Biochemist: What surface of the target does this nanobody cover?

Structural biologist: A largely helical patch and neighbouring strand residues on an EthD domain-containing protein from Periconia. Every structure here, and every gain or loss in binding, is computed rather than measured.

Biochemist: The target sequence is: MSSSPTTPGLIITLLVKRKPNLTFNETYLHETHIPLVEKHWGPHGLINRTAARVLDETSEYAYSITMTWDSEEAWMKAAQDEEGMRSVREDVGGVTDGEVILIIGKVL

The starting nanobody is: QVQLQESGGGLVQAGGSLRLSCAASGSTRNLLLMGWYRQAPGKQREFVAISSPTSPLYAGSVKGRFTISRDNAKNTVYLQMNSLEPEDTAVYYCNVLELFGLYWGQGTQVTVSA

Predicted structure:
């Protein structure tokens, strides 16, 4: 979590569910998807994102992706950019074929 | 896939009120933002209001007159429009951001007569 002047106000967590033959392309994530996300959402207050492989193999989730934003308002305004939202959403298929669960929380 | 059904539009005199509703069905597990845009003839579609599960955001032109609310259990968003003016005349579109999709309703006409 950043301690810089940009203090996050919102955390979005994506969880990828385990399934037989789950595809998760880590190279595509880092080389293609992350740059796309930064292009569209970096100007709108996305601060940071971190992807992790869930270590507990018995968990119903295989991967987590955490995104921190300046504020809920910043994220809500970024969502009004239809091109950005569509572009990032359509590119998720290059990363994974798994079901994704989203959790949105205000920073305490 | 998310399907949206808008209702509540109509004709009203200036100063009057209307309440718009939009019910989402289908893949409604992850409805992140629900809201309203409007488009008057010959104009670009403009933002009116959106709501996260907890917090609203309004366009400046409607703040104080319009109130957005959500019934998360029914996957329904409402727009209470008070103190309506002829300039509010437009087709009002429901908009929903679901985890993997942006969805639009067919629109409901609101006409405010002088």
């Amino acid at each position: 979590m950043s301690s810089s002047p940009t203090t996050p106000g919102l955390i979005i967590t994506l969880l990828v569910k385990r399934k037989p033959n789950l595809t998760f392309n880590e190279t595509y994530l880092h080389e293609t998807h992350i740059p796309l996300v930064e292009k569209h959402w970096g100007p709108h207050g996305l601060i940071n994102r971190t992807a992790a492989r869930v270590l507990d193999e018995t968990s119903e989730y295989a991967y987590s992706i955490t995104m921190t934003w300046d504020s809920e308002e910043a994220w809500m305004k970024a969502a009004q950019d239809e091109e950005g939202m569509r572009s990032v959403r359509e590119d998720v298929g290059g990363v994974t074929d798994g079901e994704v669960i989203l959790i949105i929380g205000k920073v305490l | 896939q998310v399907q949206l059904q808008e209702s509540g539009g109509g004709l009203v005199q200036a100063g009057g009120s209307l309440r718009l509703s939009c019910a989402a069905s289908g893949s409604t597990r992850n409805l992140l933002l629900m809201g309203w845009y409007r488009q008057a003839p010959g104009k670009q579609r403009e933002f009116v209001a959106i709501s996260s599960p907890t917090s609203p955001l309004y366009a400046g032109s409607v703040k104080g007159r319009f109130t957005i609310s959500r019934d998360n259990a029914k996957n329904t968003v409402y727009l209470q429009m008070n103190s309506l003016e002829p300039e509010d005349t437009a087709v009002y579109y429901c908009n929903v951001l679901e985890l993997f999709g942006l969805y639009w309703g067919q629109g409901t006409q609101v006409t405010v007569s002088a």

Numbering runs sequentially along each chain, and residues are the binder's unless we say target. What do Ser52→Gly and Leu57→Ile, in CDR2, do to the strength of the complex?

Structural biologist: They are predicted to weaken it, so the starting design remains the current lead. Ser52 hydrogen-bonds to target Glu72, and Leu57 lies against target Glu73, Met76 and Lys77. The variant cannot be placed reliably, so its contacts are unknown.

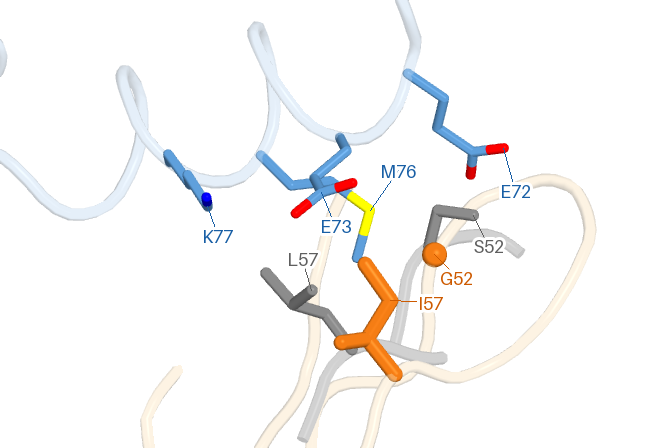
Ser52→Gly and Leu57→Ile, old side chains gray and new orange, with target Glu72, Glu73, Met76 and Lys77 in blue. Dashes in these pictures mark polar contacts in a single prediction; the text counts only contacts that most of the models share.

Biochemist: What happens to binding with Pro53→Phe in CDR2, plus Gly101→Trp and Leu102→His in CDR3?

Structural biologist: Predicted binding increases greatly, and all three carry forward. Phe53 reaches target Ile104, Trp101 rests on target Arg89, which glycine only grazes, and His102 adds a hydrogen bond to the backbone of target Ala79. The added rings probably bury more surface, though the round isolates no substitution.

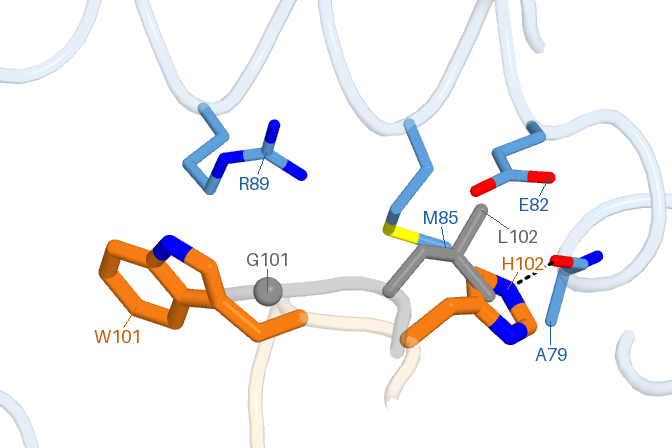
Gly101→Trp and Leu102→His with target Ala79, Glu82, Met85 and Arg89.

Biochemist: Are Arg29→Leu and Leu33→Phe in CDR1, with Thr54→Val in CDR2, beneficial, detrimental or neutral?

Structural biologist: Strongly detrimental, as modelled. Position 29 loses target Ile101. Phe33 gains target Ile104 and Val54 meets target Glu72, but Leu32 leaves target Trp75 and Leu102. The bulkier ring may displace its neighbour.

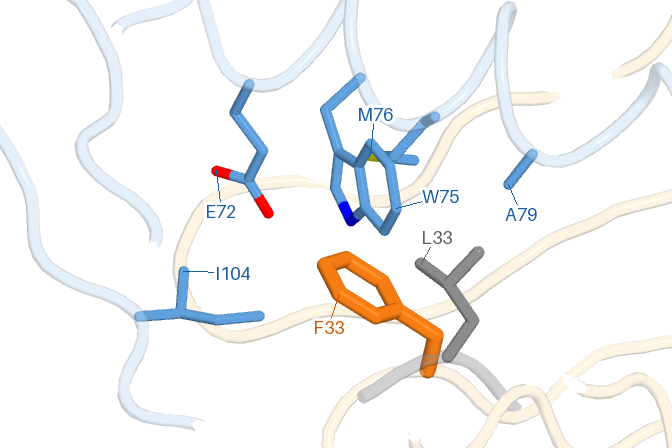
Leu33→Phe with target Trp75, Met76 and Ile104.

Biochemist: Does the variant with Leu33→Ile and Phe53→Met lose or gain affinity relative to the current lead?

Structural biologist: It loses predicted affinity. Ile33 adds target Ala79, but Met53 gives up target Ile104, perhaps because a flexible chain replaces a flat ring poorly.

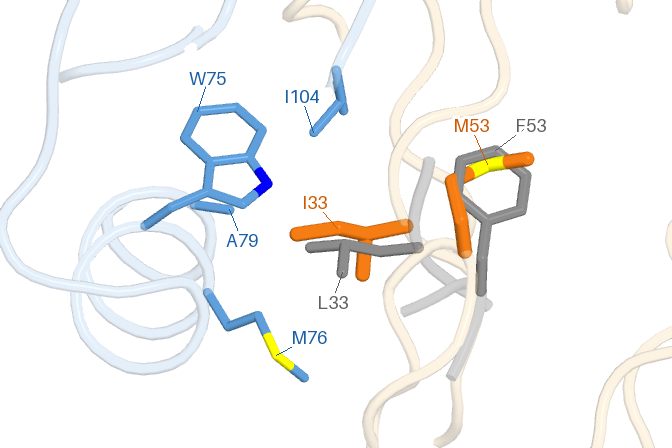
Leu33→Ile and Phe53→Met with target Trp75, Met76, Ala79 and Ile104.

Biochemist: What do Leu32→Arg in CDR1, Leu57→Gly and Phe100→Tyr in CDR3 do to the complex?

Structural biologist: They weaken it sharply in the prediction, leaving no trustworthy placement. In the current lead, Leu32 covers target Trp75 and Leu102, and Phe100 contacts target Leu14, Met85 and Arg89. Added polarity plausibly suits these mostly greasy sites badly, while glycine removes the side chain covering target Met76.

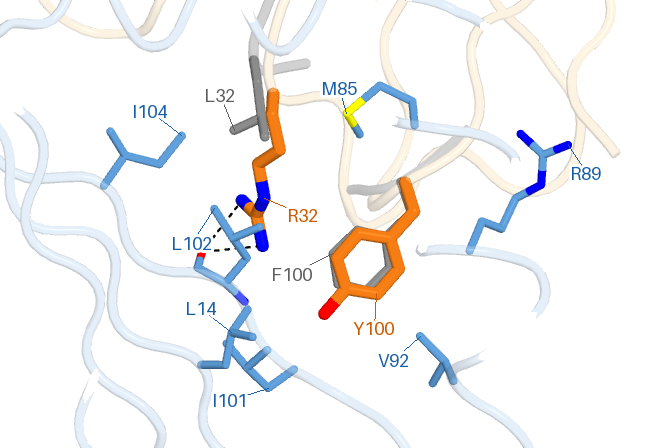
Leu32→Arg and Phe100→Tyr with target Leu14, Met85, Arg89 and Leu102.

Biochemist: If Leu33→Gln and Ser55→Ala go in, what happens to binding?

Structural biologist: It is expected to decrease. Gln33 keeps target Met76 but loses target Trp75, and Ala55, in CDR2, lacks the hydroxyl that bonds to target Glu72. New contacts nearby apparently fail to compensate.

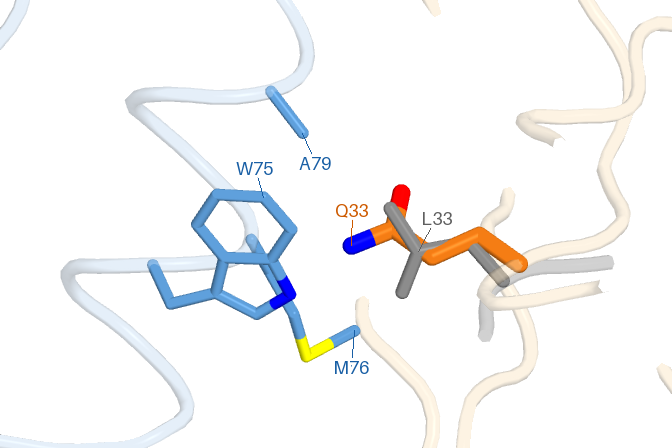
Leu33→Gln with target Trp75, Met76 and Ala79.

Biochemist: Which label fits Ser55→Lys with Leu99→Met in CDR3: beneficial, detrimental or neutral?

Structural biologist: Beneficial, by prediction, and both join the current lead. Lys55 trades serine's hydrogen bond for packing along target Glu72, Glu73 and Met76, where a long, positive side chain may suit the acidic surroundings. Met99 touches target Val100 and Leu102 just as leucine does, so its share is unclear.

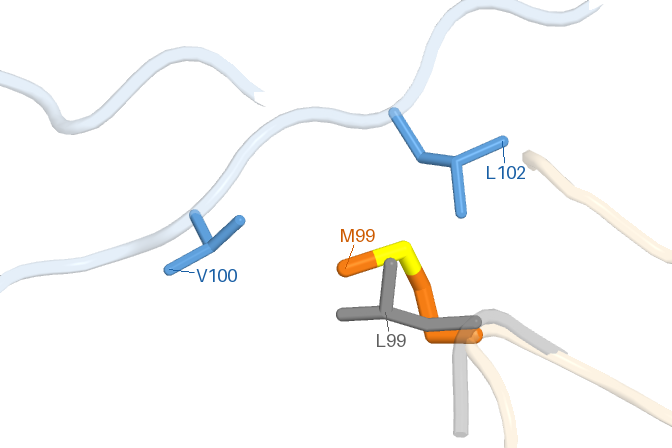
Leu99→Met with target Val100 and Leu102.

Biochemist: Is affinity lost or gained with Arg29→Trp and Leu57→Ala?

Structural biologist: Much predicted affinity is lost. Neither residue at 29 holds a steady contact here. Ala57 only brushes target Met76, whereas leucine spans target Glu73, Met76 and Lys77. That lost coverage is the likelier cause, despite a new salt bridge from Lys55 to target Glu73.

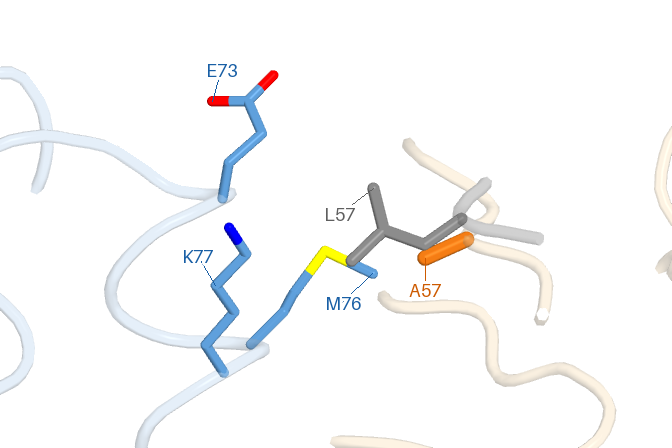
Leu57→Ala with target Glu73, Met76 and Lys77.

Biochemist: How do Met99→Leu, Trp101→Tyr and His102→Arg affect the strength of the complex?

Structural biologist: They weaken the modelled complex. Tyr101 retains target Arg89, but Leu99 loses target Val100, and both Arg102 and Phe100 come off target Met85. Thinner hydrophobic packing across CDR3 could explain it.

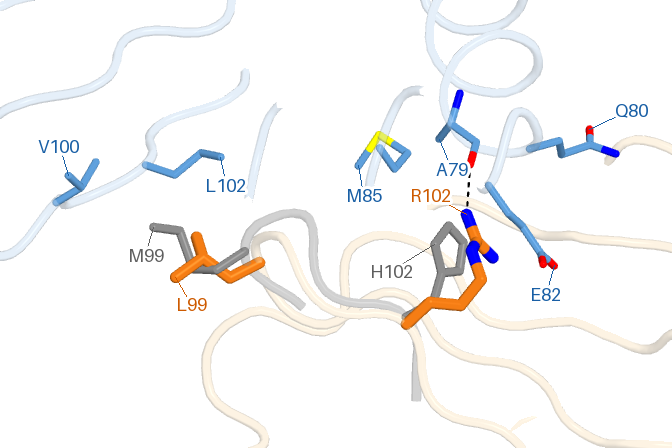
Met99→Leu and His102→Arg with target Ala79, Glu82, Met85, Val100 and Leu102.

Biochemist: What happens to binding with Leu32→Ile and, in CDR2, Ser51→Asn?

Structural biologist: Computed binding decreases steeply. Ile32 adds target Ile104, position 51 still just skims target Met76, and target Trp75 loses Leu33 while gaining Phe100. These contacts don't explain so large a drop.

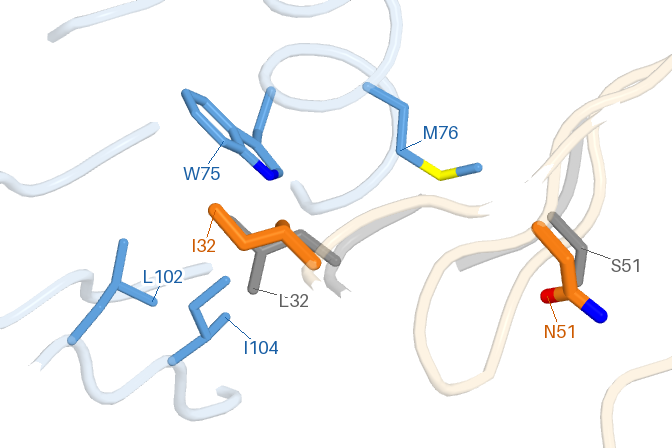
Leu32→Ile and Ser51→Asn with target Trp75, Met76, Leu102 and Ile104.

Biochemist: Beneficial, detrimental or neutral: Leu57→Ile with His102→Arg?

Structural biologist: Very detrimental, in the prediction. Ile57 keeps leucine's partners, and Arg102 keeps the bond to target Ala79. But Arg102 and Phe100 again lose target Met85, and Ile50 leaves target Met76. Compact histidine may fit better, although arginine never appears alone.

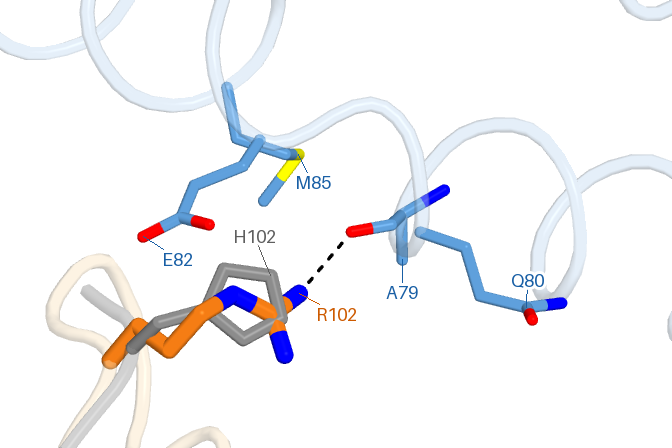
His102→Arg with target Ala79, Gln80, Glu82 and Met85.

Biochemist: With Leu31→Ile in CDR1 and Pro56→Thr in CDR2, does the nanobody lose or gain affinity?

Structural biologist: It gains predicted affinity, and both substitutions are kept. Position 31 has no steady contact either way, and Thr56 merely grazes target Met76. However, Phe53 and Thr54 gain backbone hydrogen bonds to target Glu72, so removing the rigid proline may let the loop settle.

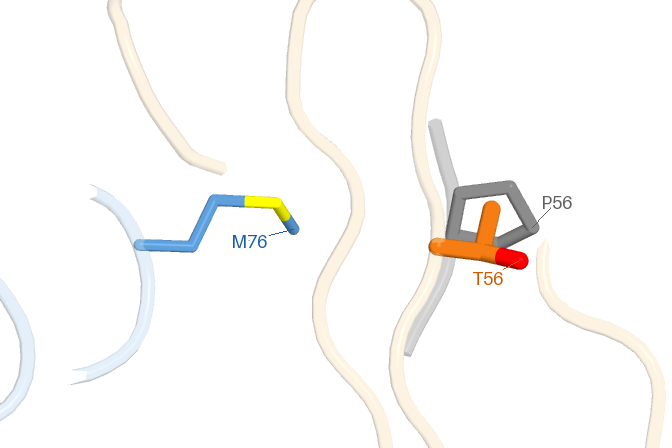
Pro56→Thr with target Met76.

Biochemist: What do Ser52→Asp and Leu57→Glu do to the strength of the complex?

Structural biologist: They are predicted to weaken it greatly. Asp52 replaces a hydrogen bond to target Glu72 with a nearby like charge, which probably repels. Glu57 forms a salt bridge with target Lys77 but loses target Glu73, while framework Tyr37 and Phe47 release target Gln80.

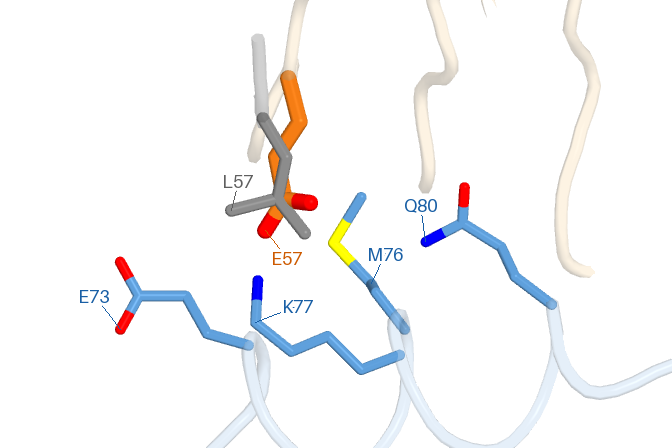
Leu57→Glu with target Glu73, Met76, Lys77 and Gln80.

Biochemist: Suppose a round introduces Leu32→Gln and Leu33→Phe. What happens to binding?

Structural biologist: Modelled binding falls a long way. Gln32 loses target Ile104, and although Phe33 adds target Ala79, the hydrogen bonds from Tyr37 to target Gln80 and from Phe100 to target Arg89 disappear. An amide and a larger ring may fit this hydrophobic patch less well than two leucines.

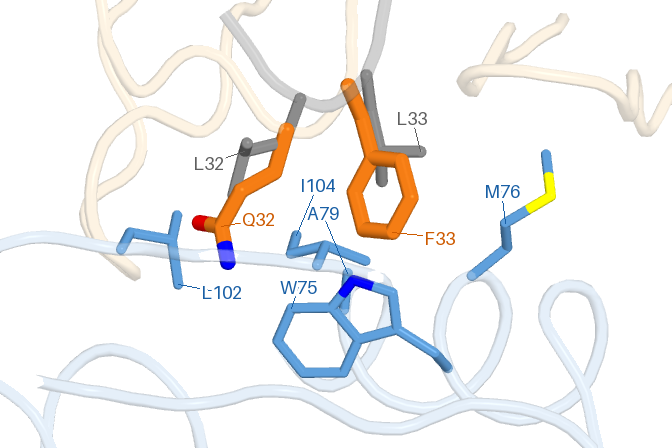
Leu32→Gln and Leu33→Phe with target Trp75, Met76, Ala79, Leu102 and Ile104.

Biochemist: Are Ser52→Asn, Thr54→Ser and Phe100→Asp beneficial, detrimental or neutral?

Structural biologist: Detrimental, as computed. Asn52 loses the hydrogen bond to target Glu72, and Ser54 keeps only its side-chain bond there. Asp100 holds target Arg89 but abandons target Leu14, Met85 and Leu102, presumably being too short and polar for them.

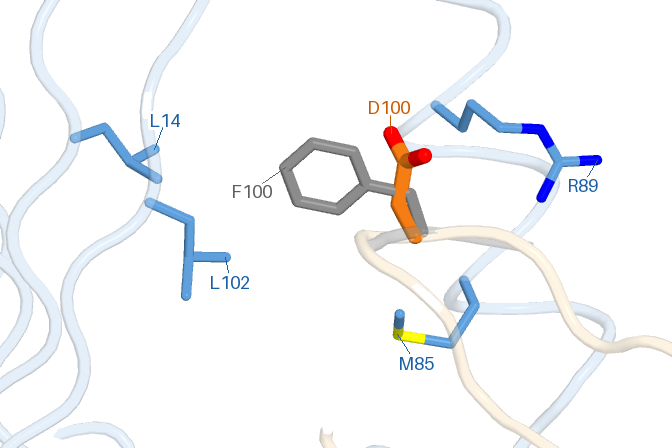
Phe100→Asp with target Leu14, Met85, Arg89 and Leu102.

Biochemist: Do Ser51→Tyr and Ser52→Thr raise or lower affinity against the current lead?

Structural biologist: They lower predicted affinity substantially. Tyr51 finds no stable partner, and Thr52 touches target Glu72 without hydrogen-bonding, despite its hydroxyl. Leu33 also loses target Trp75 and Met76, suggesting that extra bulk in CDR2 shifts the binder.

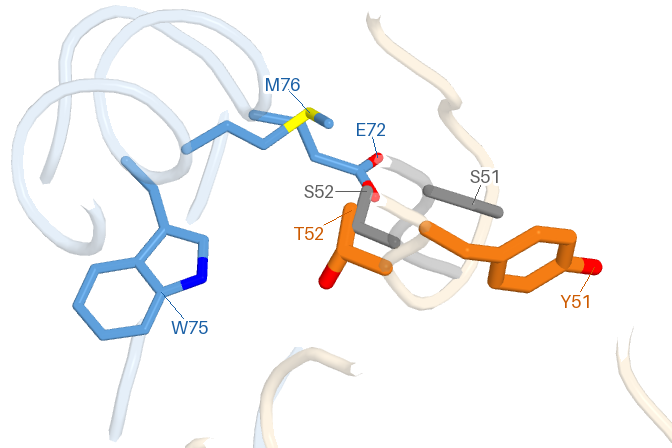
Ser51→Tyr and Ser52→Thr with target Glu72, Trp75 and Met76.

Biochemist: What do Leu32→Gln, Ser52→Val and Phe100→Leu do to the complex?

Structural biologist: They weaken it markedly in the model. Gln32 loses target Ile104, Val52 has no hydroxyl for target Glu72, and the smaller Leu100 misses target Leu14. Leu33 also slips off target Trp75 and Met76. Any of these could contribute.

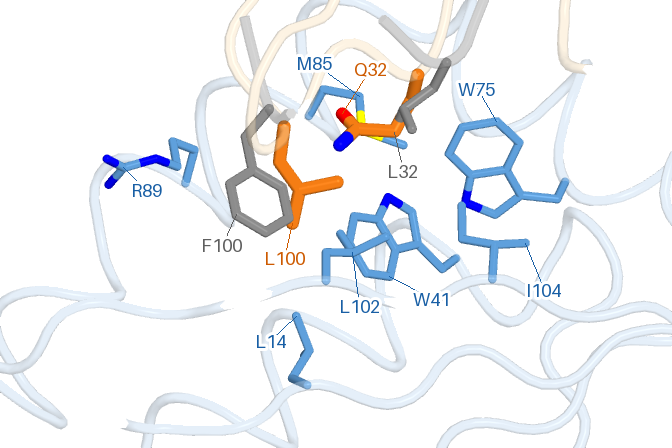
Leu32→Gln and Phe100→Leu with target Leu14, Trp75, Met85, Leu102 and Ile104.

Biochemist: Which design comes out best overall?

Structural biologist: The one carrying Leu31→Ile, Pro53→Phe, Ser55→Lys, Pro56→Thr, Leu99→Met, Gly101→Trp and Leu102→His. It is predicted to bind far better than the start, with a confidently modelled interface.

Its sequence is: QVQLQESGGGLVQAGGSLRLSCAASGSTRNILLMGWYRQAPGKQREFVAISSFTKTLYAGSVKGRFTISRDNAKNTVYLQMNSLEPEDTAVYYCNVLEMFWHYWGQGTQVTVSA

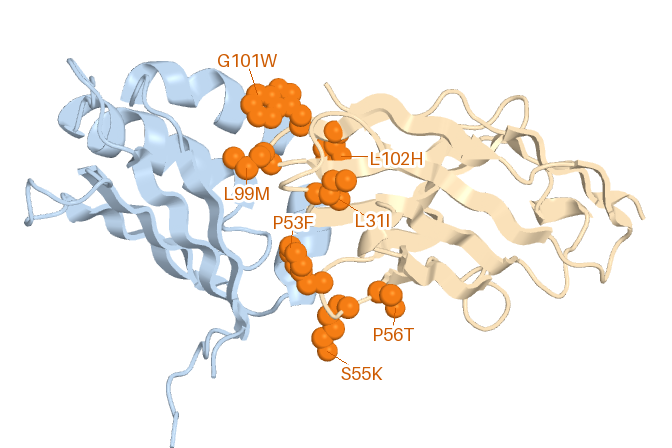
The whole final complex, target pale blue and binder pale orange, with side chains that differ from the start as orange spheres.

Biochemist: So what does this target want from a binder?

Structural biologist: Substitutions come in groups, so individual preferences are inferences. The predictions favor a hydrophobic centre: leucines at 32 and 33 around target Trp75, Leu57 over target Met76, and Phe100 reaching target Leu14, Met85 and Leu102. Around it they favor rings, with Phe53 on target Ile104, Trp101 on target Arg89, and His102 bonding to target Ala79 while covering target Met85.

Near target Glu72, they favor small Ser52, a hydrogen-bonding Thr54 and long Lys55, in a loop without its prolines. Framework Tyr37 and Phe47 hold target Gln80, and Trp104 holds target Glu82.

They argue against polar residues in the hydrophobic centre, reshaping the three leucines, arginine at 102, and replacing Ser52, whether with glycine, an acid or something bulkier. A new contact, even a salt bridge, often fails to pay for those lost elsewhere.